# Mutational analysis of a nanobody designed against GPA-13

The target is guanine nucleotide-binding protein alpha-13 subunit (gpa-13) from Caenorhabditis briggsae.

Target sequence: GCNSSSLNKLQVPEVRASRSNTPASQKSSDQSYSHIRLLLLGSAESGKTTVLEQVRLLYKQHFTESEYFHRRAFIYHNIFKCIKSLCRAMKMSDIGFADPINMGRSQSIIADEENHYGIFSKELAEKIKCIWADKSMQSLYARRSQFNLNDSAAYFLNNLDKINTLDYKPSDRDLIMAYVPTCGVQNVIFTASNQSFQLFDIGGQKIDRRKWATQYEGIDAIFFCLAISEYDQKMNEDMVTNRLDDALKLLETISEEPMFATTPIYLFLNEIDVFCEKLDVIPLSNYRKDFPGGDQDDALDFMENLAVAALGKRDKSLYRVYRCIAIDTQMMAELLSTVFKDIMKRKR

Starting nanobody, numbered sequentially along the chain: EVQLVESGGGLVQPGGSLRLSCAASGFTFSYYAMAWYRQAPGKGRELVAGISSGGKTSYADSVKGRFTISRDNAKNTLYLQMNSLRPEDTAVYYCARAPTGSSRTAFELSGTSYDYWGQGTLVTVSS

Predicted complex (target, then binder):
Amino acid sequence: GCNSSSLNKLQVPEVRASRSNTPASQKSSDQSYSHIRLLLLGSAESGKTTVLEQVRLLYKQHFTESEYFHRRAFIYHNIFKCIKSLCRAMKMSDIGFADPINMGRSQSIIADEENHYGIFSKELAEKIKCIWADKSMQSLYARRSQFNLNDSAAYFLNNLDKINTLDYKPSDRDLIMAYVPTCGVQNVIFTASNQSFQLFDIGGQKIDRRKWATQYEGIDAIFFCLAISEYDQKMNEDMVTNRLDDALKLLETISEEPMFATTPIYLFLNEIDVFCEKLDVIPLSNYRKDFPGGDQDDALDFMENLAVAALGKRDKSLYRVYRCIAIDTQMMAELLSTVFKDIMKRKR
Amino acid sequence: EVQLVESGGGLVQPGGSLRLSCAASGFTFSYYAMAWYRQAPGKGRELVAGISSGGKTSYADSVKGRFTISRDNAKNTLYLQMNSLRPEDTAVYYCARAPTGSSRTAFELSGTSYDYWGQGTLVTVSS
């Protein structure tokens, strides 16, 4: 992952007209800024980066050539990471490849420690294509919720020939489906419903209470992304800590922070599609002994209640909870519109 | 573009049956709770039945036991099977989609909370 503290140039500020020689009704205000300031939080791979990309896409933030190149590089990296993960899963499942030649290809992929940020060699592309086309691999992928893989892996792997060309330019959908880790502190300035917003994404940095007073003072709302599908997953760092528990602890910490005592928290319970598919094969009760059982609706309600419980004594007026699929652009367009309107209402 | 299109309305005698359909497009149907509303002449819209994304159903007392709401996620279609129809069931029937991200049941939501509505289909129960 990315450990650098370097600032990302993902911010695409348009001309800001928040300060002006405007009508007299505005002259009674001595405010030097007009942005509603939003803080985007969540564990790695919670979908918060996808939410940021949806904001960029939906509110017409243009990417520079450098930003396109950066995202394109991560598309190649993601494809390689996905096929490598699938190869490891095949090995662990003790399922043999339908074509025995693919066992050797799979071993070569697993052993490859390169990050692959560029176009694949003909040899590597052929290995990936052959492994992906293998009938046993396709059967394994059908159970993808067990590996916390959403539809993005198949999306890219099915289009490898188109993507692995010198003139490939990512589409809007490609940009949403790609995982691009956030390095350092980034922000996006945009306009929604005639109101200027500034969304801060603090990427790979851990939350440090001492820095919040100087860097994030005046936050008007918090977006917190929680991937509910991770109830069966352990942290890569120690292979012991449950990812959901870690995310819930982070939420609890944010909710109890005195600087945010009156700051509304908008919870995005993400990956409901993966969660619901996973329930069919990995019972929630195996990992949450406090789950009383029930159907999919009961499980979703339980996860929502668990997230609300992590908010502690926070007043109901100071949070909203939404179920979402961050990669679903239509859903996110509607959801973000609702959220921005709610935030604007609070500021009036 | 989100669209909801009702069909299946018509004229029927008291005691008869009708099956209403609502074809949905432009969104991932299976992740939304859906409802049927109706509006009789000169009255406001009233909730008739709701169905969760997971298939749990709820009904207004006036229709319980006579109407059955269902969904076919593969066909992106919502249904209302109406049996033992009465003259007071005469109304324009509307298909409605719950707000994005909502966990609330149909009977917990205000009618103004639903974000998309069909054009309606007229049901007339008359001897």
């Amino acid at each position: 992952g990315c450990n650098s503290s370097s600032l990302n140039k993902l911010q695409v500020p348009e001309v800001r007209a928040s300060r002006s020689n405007t009508p007299a009704s505005q002259k009674s205000s001595d405010q030097s800024y007009s942005h509603i300031r939003l803080l985007l939080l969540g564990s790695a791979e919670s979908g918060k980066t996808t939410v940021l990309e949806q904001v960029r896409l939906l509110y017409k933030q243009h990417f520079t050539e450098s930003e396109y190149f950066h995202r394109r590089a991560f598309i190649y990296h993601n494809i390689f990471k996905c096929i490598k993960s699938l190869c490891r899963a095949m090995k662990m499942s003790d399922i043999g490849f339908a074509d025995p030649i693919n066992m050797g290809r799979s071993q070569s992929i697993i052993a490859d420690e390169e990050n692959h940020y560029g176009i694949f060699s003909k040899e590597l592309a052929e290995k990936i294509k052959c492994i992906w086309a293998d009938k046993s691999m396709q059967s394994l992928y059908a159970r993808r919720s067990q590996f916390n893989l959403n539809d993005s892996a198949a999306y890219f792997l099915n289009n490898l020939d188109k993507i692995n060309t010198l003139d490939y330019k990512p589409s809007d959908r490609d940009l949403i489906m790609a995982y691009v880790p956030t390095c350092g502190v980034q922000n996006v300035i945009f306009t929604a419903s005639n109101q200027s917003f500034q969304l801060f994404d603090i990427g790979g940095q851990k939350i440090d209470r001492r820095k919040w007073a100087t860097q994030y003072e005046g936050i008007d709302a918090i977006f917190f992304c929680l991937a509910i599908s991770e109830y069966d997953q352990k942290m890569n760092e120690d292979m012991v800590t449950n990812r959901l528990d870690d995310a819930l602890k982070l939420l609890e910490t944010i909710s109890e922070e005195p600087m945010f005592a009156t700051t509304p928290i908008y919870l995005f319970l993400n990956e409901i599609d993966v969660f619901c598919e996973k329930l069919d094969v990995i019972p929630l009760s195996n990992y949450r002994k406090d789950f009383p059982g029930g159907d999919q609706d009961d499980a979703l309600d339980f996860m929502e209640n668990l997230a609300v419980a992590a908010l502690g004594k926070r007043d109901k007026s100071l949070y909203r909870v939404y179920r979402c699929i961050a990669i679903d652009t239509q859903m996110m367009a509607e959801l973000l519109s609702t959220v921005f309107k709610d935030i604007m209402k609070r500021k009036r | 573009e989100v669209q909801l299109v009702e069909s299946g309305g018509g004229l029927v005698q008291p005691g008869g049956s009708l099956r209403l359909s609502c074809a949905a497009s432009g969104f991932t149907f299976s992740y939304y709770a859906m409802a049927w509303y109706r509006q009789a002449p000169g009255k406001g819209r009233e909730l008739v039945a709701g169905i969760s994304s997971g298939g749990k159903t709820s009904y207004a007392d006036s229709v319980k036991g006579r109407f059955t709401i269902s969904r076919d996620n593969a066909k992106n279609t919502l249904y209302l099977q109406m049996n033992s129809l009465r003259p007071e069931d005469t109304a324009v029937y509307y298909c409605a989609r719950a707000p994005t991200g909502s966990s609330r049941t149909a009977f917990e939501l205000s009618g103004t909370s639903y974000d998309y509505w069909g054009q309606g289909t007229l049901v007339t129960v008359s001897s």

All structures and binding outcomes here are computed predictions, not experimental measurements.

## 1. Y31I, K56S and T100S

With Y31I in CDR1, K56S in CDR2 and T100S in CDR3, the nanobody is predicted to bind far more loosely than the starting design, which remains the baseline. In that baseline, binder Tyr31 lies against target Ile272, Asp273 and Ile325, while binder Lys56 forms salt bridges with target Asp295 and Asp298. Binder Thr100 meets a target helix at Met331, Glu334 and Leu335. The mutant cannot be placed reliably, and the loss cannot be assigned to any one mutation.

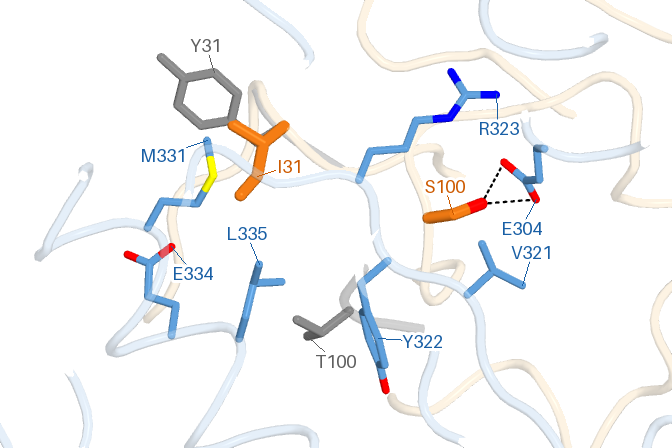
T100S and Y31I, with the old binder laid onto the new pose, showing old side chains in gray, new ones in orange and target residues, including Arg323, Met331 and Glu334, in blue. Only one of the repeated predictions is pictured each time, with dashes for its possible hydrogen bonds; some don't hold up in repeat predictions, and the text doesn't count them.

## 2. G26M

G26M in CDR1 leaves predicted binding about flat against the baseline. Both glycine and methionine only graze target Gln330, so the added hydrophobic side chain apparently finds little to bury against. Some contacts shift elsewhere without net benefit, and the mutation is not kept.

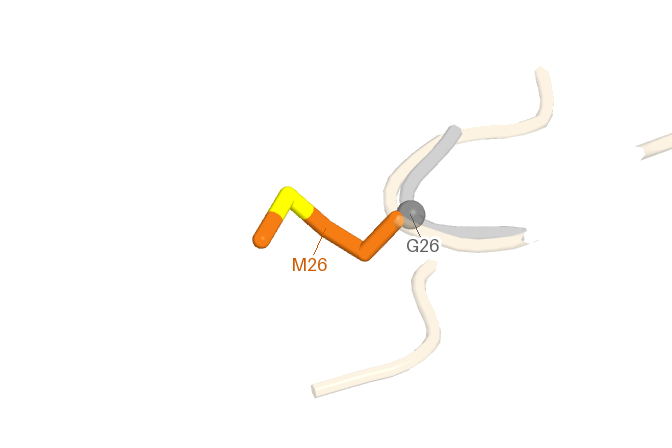
G26M, with no target residue close enough to draw.

## 3. K43I

With K43I in the framework, the modelled association seems to hold. Neither side chain makes steady contact with the target, which probably explains why losing the charge matters little. The baseline is unchanged.

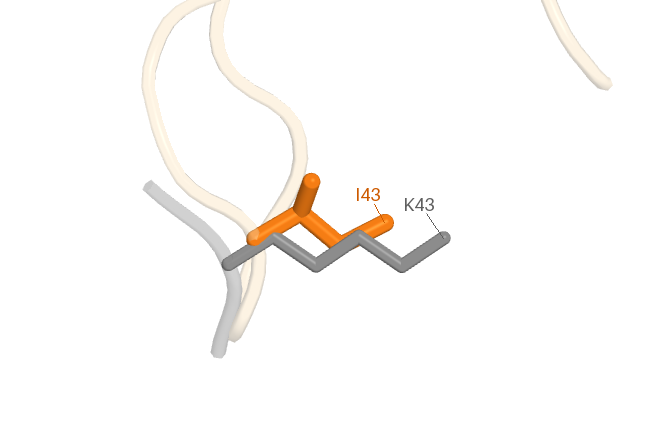
K43I, with no target residue within drawing range.

## 4. K56R and S103T

Once K56R in CDR2 and S103T in CDR3 are made, the binder is expected to grip the target more tightly than the baseline does. Binder Arg56 keeps the salt bridges to target Asp295 and Asp298 and also reaches Asp301. Its broad guanidinium group plausibly suits this cluster of carboxylates better than lysine's amine.

Binder Thr103 retains the hydrogen bond to target Glu304 and adds packing against that residue, Val321 and Tyr322, although CDR1 loses some contacts. Either mutation could supply the gain, and both are carried forward.

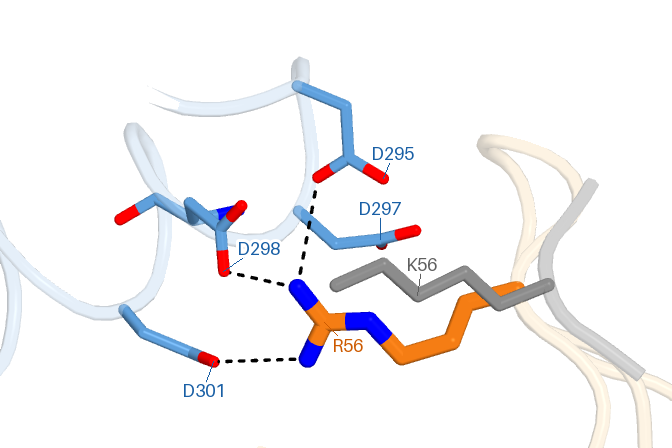
K56R beside target Asp295, Asp297, Asp298 and Asp301.

## 5. R56S, T100S and T103S

R56S, T100S and T103S give what is predicted to be a poorer binder than the baseline. Binder Ser56 hydrogen-bonds to target Asp297 but cannot replace arginine's salt bridges. Binder Ser100 and Ser103 keep their hydrogen bonds to target Glu334 and Glu304, respectively, but pack less extensively than the threonines. Charge pairing and packing are thus lost together, and the design is set aside.

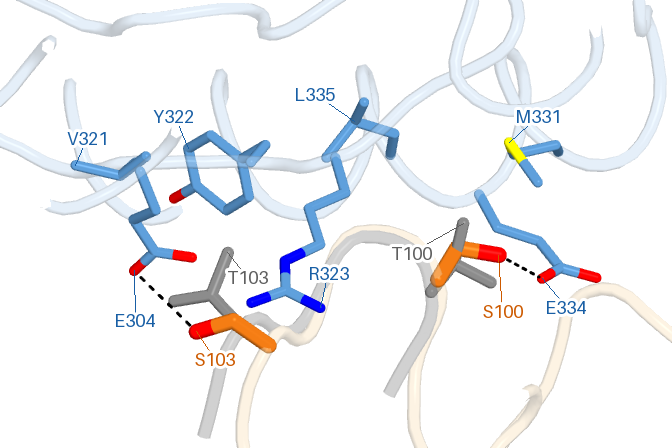
T100S and T103S with target residues including Glu304, Arg323 and Glu334.

## 6. Y31S, T100S and T103S

With Y31S, T100S and T103S, the nanobody is predicted to bind slightly more tightly than the baseline. Binder Ser31 only brushes target Ile325 and Met331, where tyrosine packed, and the CDR3 serines again keep their hydrogen bonds. Elsewhere, binder Val2, Thr28 and Tyr32 gain contacts with target Gln330, Asp328 and Met331, respectively, which may compensate.

Design 5 shares both CDR3 mutations, so its decline more likely reflects the loss of binder Arg56. All three mutations enter the baseline.

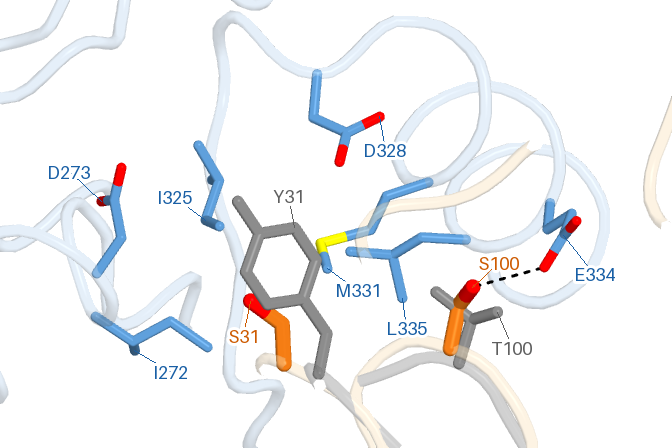
T100S and Y31S with target residues including Ile272, Ile325, Met331 and Glu334.

## 7. R56S and E108K

R56S with E108K in CDR3 sends predicted binding far below the baseline, and neither is kept. In the baseline, binder Arg56 pairs with target Asp295, Asp297, Asp298 and Asp301, whereas binder Glu108 has no stable partner. The mutant has no dependable pose. Losing the salt bridges is the simpler explanation, though the charge reversal may contribute.

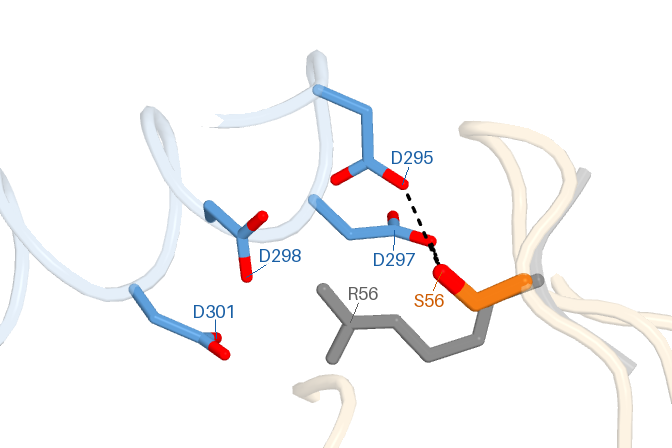
R56S with target Asp295, Asp297, Asp298 and Asp301.

## 8. S30R, M34L, S53F and S103T

With S30R and M34L in CDR1, S53F in CDR2 and S103T in CDR3, the computed association appears roughly unchanged. Binder Arg30 forms a salt bridge with target Asp151 but also approaches the like-charged target Arg144. Binder Phe53 rests on target Cys276 and Leu300, and binder Leu34 makes no steady contact.

Binder Thr103 gains packing and a backbone hydrogen bond with target Arg323 but loses the hydrogen bond to target Glu304. These effects may offset one another, and the baseline stays.

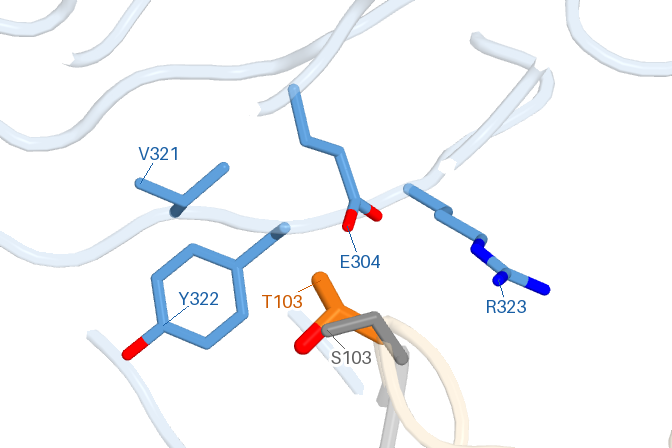
S103T beside target Glu304, Val321, Tyr322 and Arg323.

## 9. R56S and S103K

Once R56S and S103K are made, the predicted grip is far looser than the baseline's, and both are discarded. The binder gives up the arginine facing the target aspartates and the serine bonded to target Glu304. A lysine might in principle pair with that glutamate, but no reliable complex emerges to support the idea.

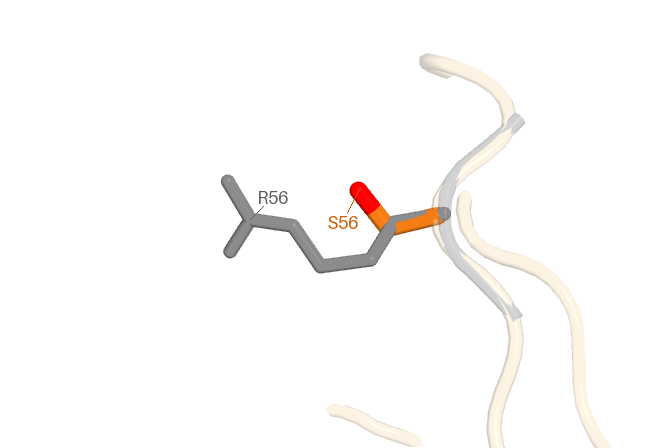
R56S, with the old binder laid onto the new pose and no target residue close enough to draw.

## 10. S31R and R56S

S31R and R56S yield a design expected to be a much poorer binder than the baseline. It adopts a different pose, in which neither binder Arg31 nor Ser56 steadily contacts the target. A positive charge at position 31 apparently does not substitute for one at position 56, and the baseline stands.

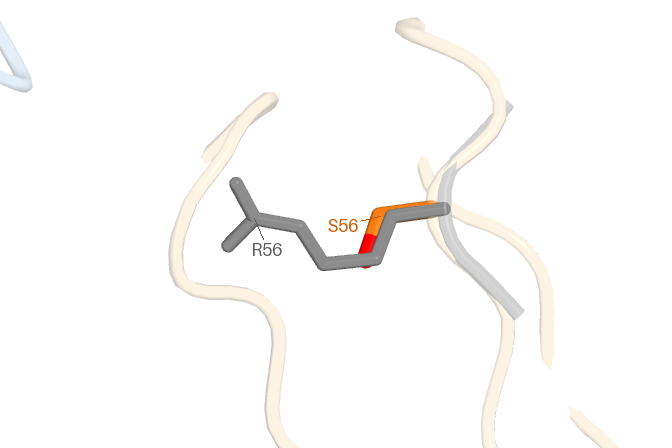
R56S, with the old binder overlaid on the new pose and no target residue within drawing range.

## 11. R56S, S103T and E108Q

Carrying R56S, S103T and E108Q, the nanobody is predicted to bind far more loosely, so the baseline is retained. Its placement is too uncertain to define contacts. Binder Thr103 is tolerated in designs 4 and 8, and E108Q is chemically milder than E108K, which again points to the missing Arg56 salt bridges.

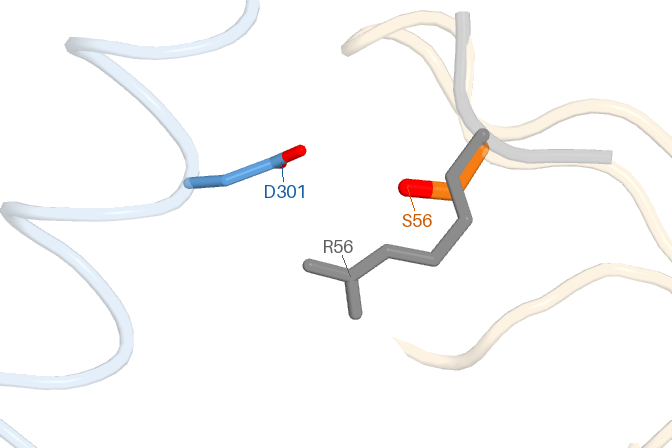
R56S and target Asp301, with the old binder laid onto the new pose.

## 12. S30R, S31Y and P87A

S30R and S31Y, together with P87A in the framework, move predicted binding slightly up against the baseline. The restored binder Tyr31 lies across target Ile272, Asp273, Cys276 and Ile325, a largely nonpolar patch that serine scarcely reaches. Binder Arg30 only skims target Glu277, and binder Ala87 has no steady contact.

Aromatic packing is a plausible source of the gain, but it is not isolated, and design 6 improves slightly while removing this tyrosine. All three mutations are carried forward.

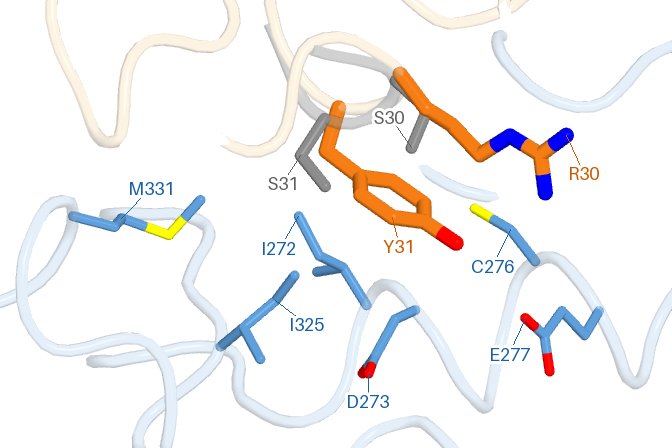
S31Y and S30R with target residues including Ile272, Asp273, Cys276, Glu277 and Ile325.

## 13. Y32M and G54S

With Y32M in CDR1 and G54S in CDR2, the modelled association seems to deteriorate. Binder Met32 hardly reaches target Met331, against which the tyrosine packed. Binder Ser54 gains contact with target Gln296 and a hydrogen bond to target Asp297, but binder Arg56 loses its salt bridge and packing with that same aspartate. The new contacts may not repay those lost, and neither mutation is kept.

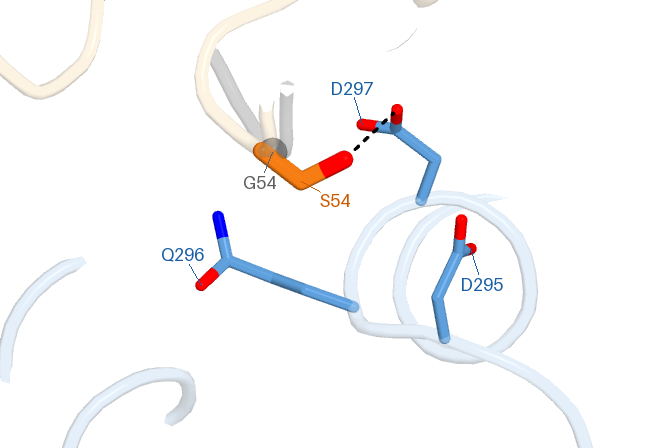
G54S beside target Asp295, Gln296 and Asp297.

## 14. G101E and D115A

Once G101E and D115A are made in CDR3, the binder is expected to hold the target far more loosely than the baseline does. Binder Glu101 forms a salt bridge with target Arg323, but loses glycine's backbone hydrogen bond to it and sits near the like-charged target Asp297. D115A removes a possible repulsion from target Glu334.

The pose shifts, and binder Ser100 and Ser103 lose their hydrogen bonds to target Glu334 and Glu304. The larger, charged residue at position 101 may displace the loop, although D115A could also alter its shape. Neither is kept.

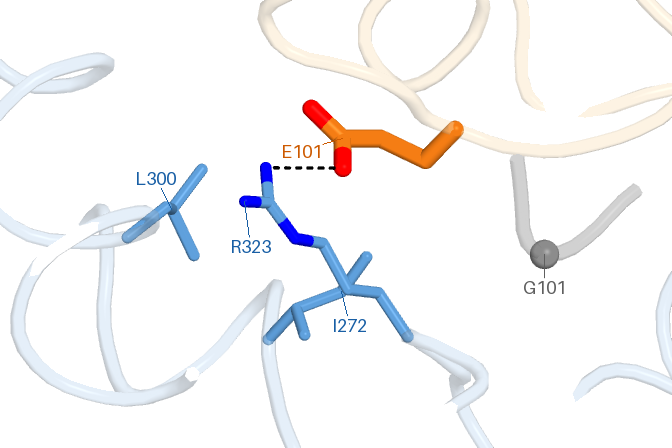
G101E with target Ile272, Leu300 and Arg323, with the old binder laid onto the new pose.

## Final design and target preferences

Design 12 is the best overall and is predicted, with a confidently modelled interface, to bind far better than the start. Its net mutations are S30R, K56R, P87A and T100S.

Final sequence: EVQLVESGGGLVQPGGSLRLSCAASGFTFRYYAMAWYRQAPGKGRELVAGISSGGRTSYADSVKGRFTISRDNAKNTLYLQMNSLRAEDTAVYYCARAPSGSSRTAFELSGTSYDYWGQGTLVTVSS

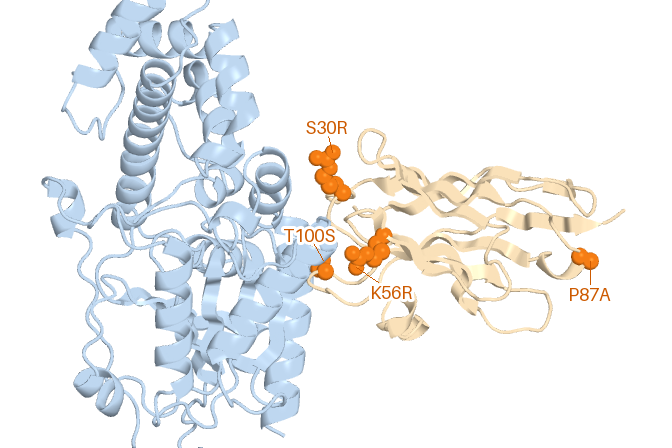
The final complex, with the target pale blue, the binder pale orange and side chains that differ from the start as orange spheres.

The predictions most consistently favor a positive side chain, probably best arginine, at binder position 56, facing target Asp295, Asp297 and Asp298. In CDR3, they favor Gly101 for backbone pairing with target Arg323, and small hydroxyl side chains at positions 100 and 103 for target Glu334 and Glu304. In CDR1, they favor aromatic Tyr32 against target Met331, while position 31 accepts tyrosine or serine. Binder Thr28, Ser52 and Arg97, never varied, add polar contacts with target Asp328, Asp297 and Glu334, respectively.

Mutations at peripheral binder positions 26 and 43 offer no predicted gain. The changes to avoid, each tested only in combination, are Y32M with G54S, G101E with D115A and, above all, serine at position 56.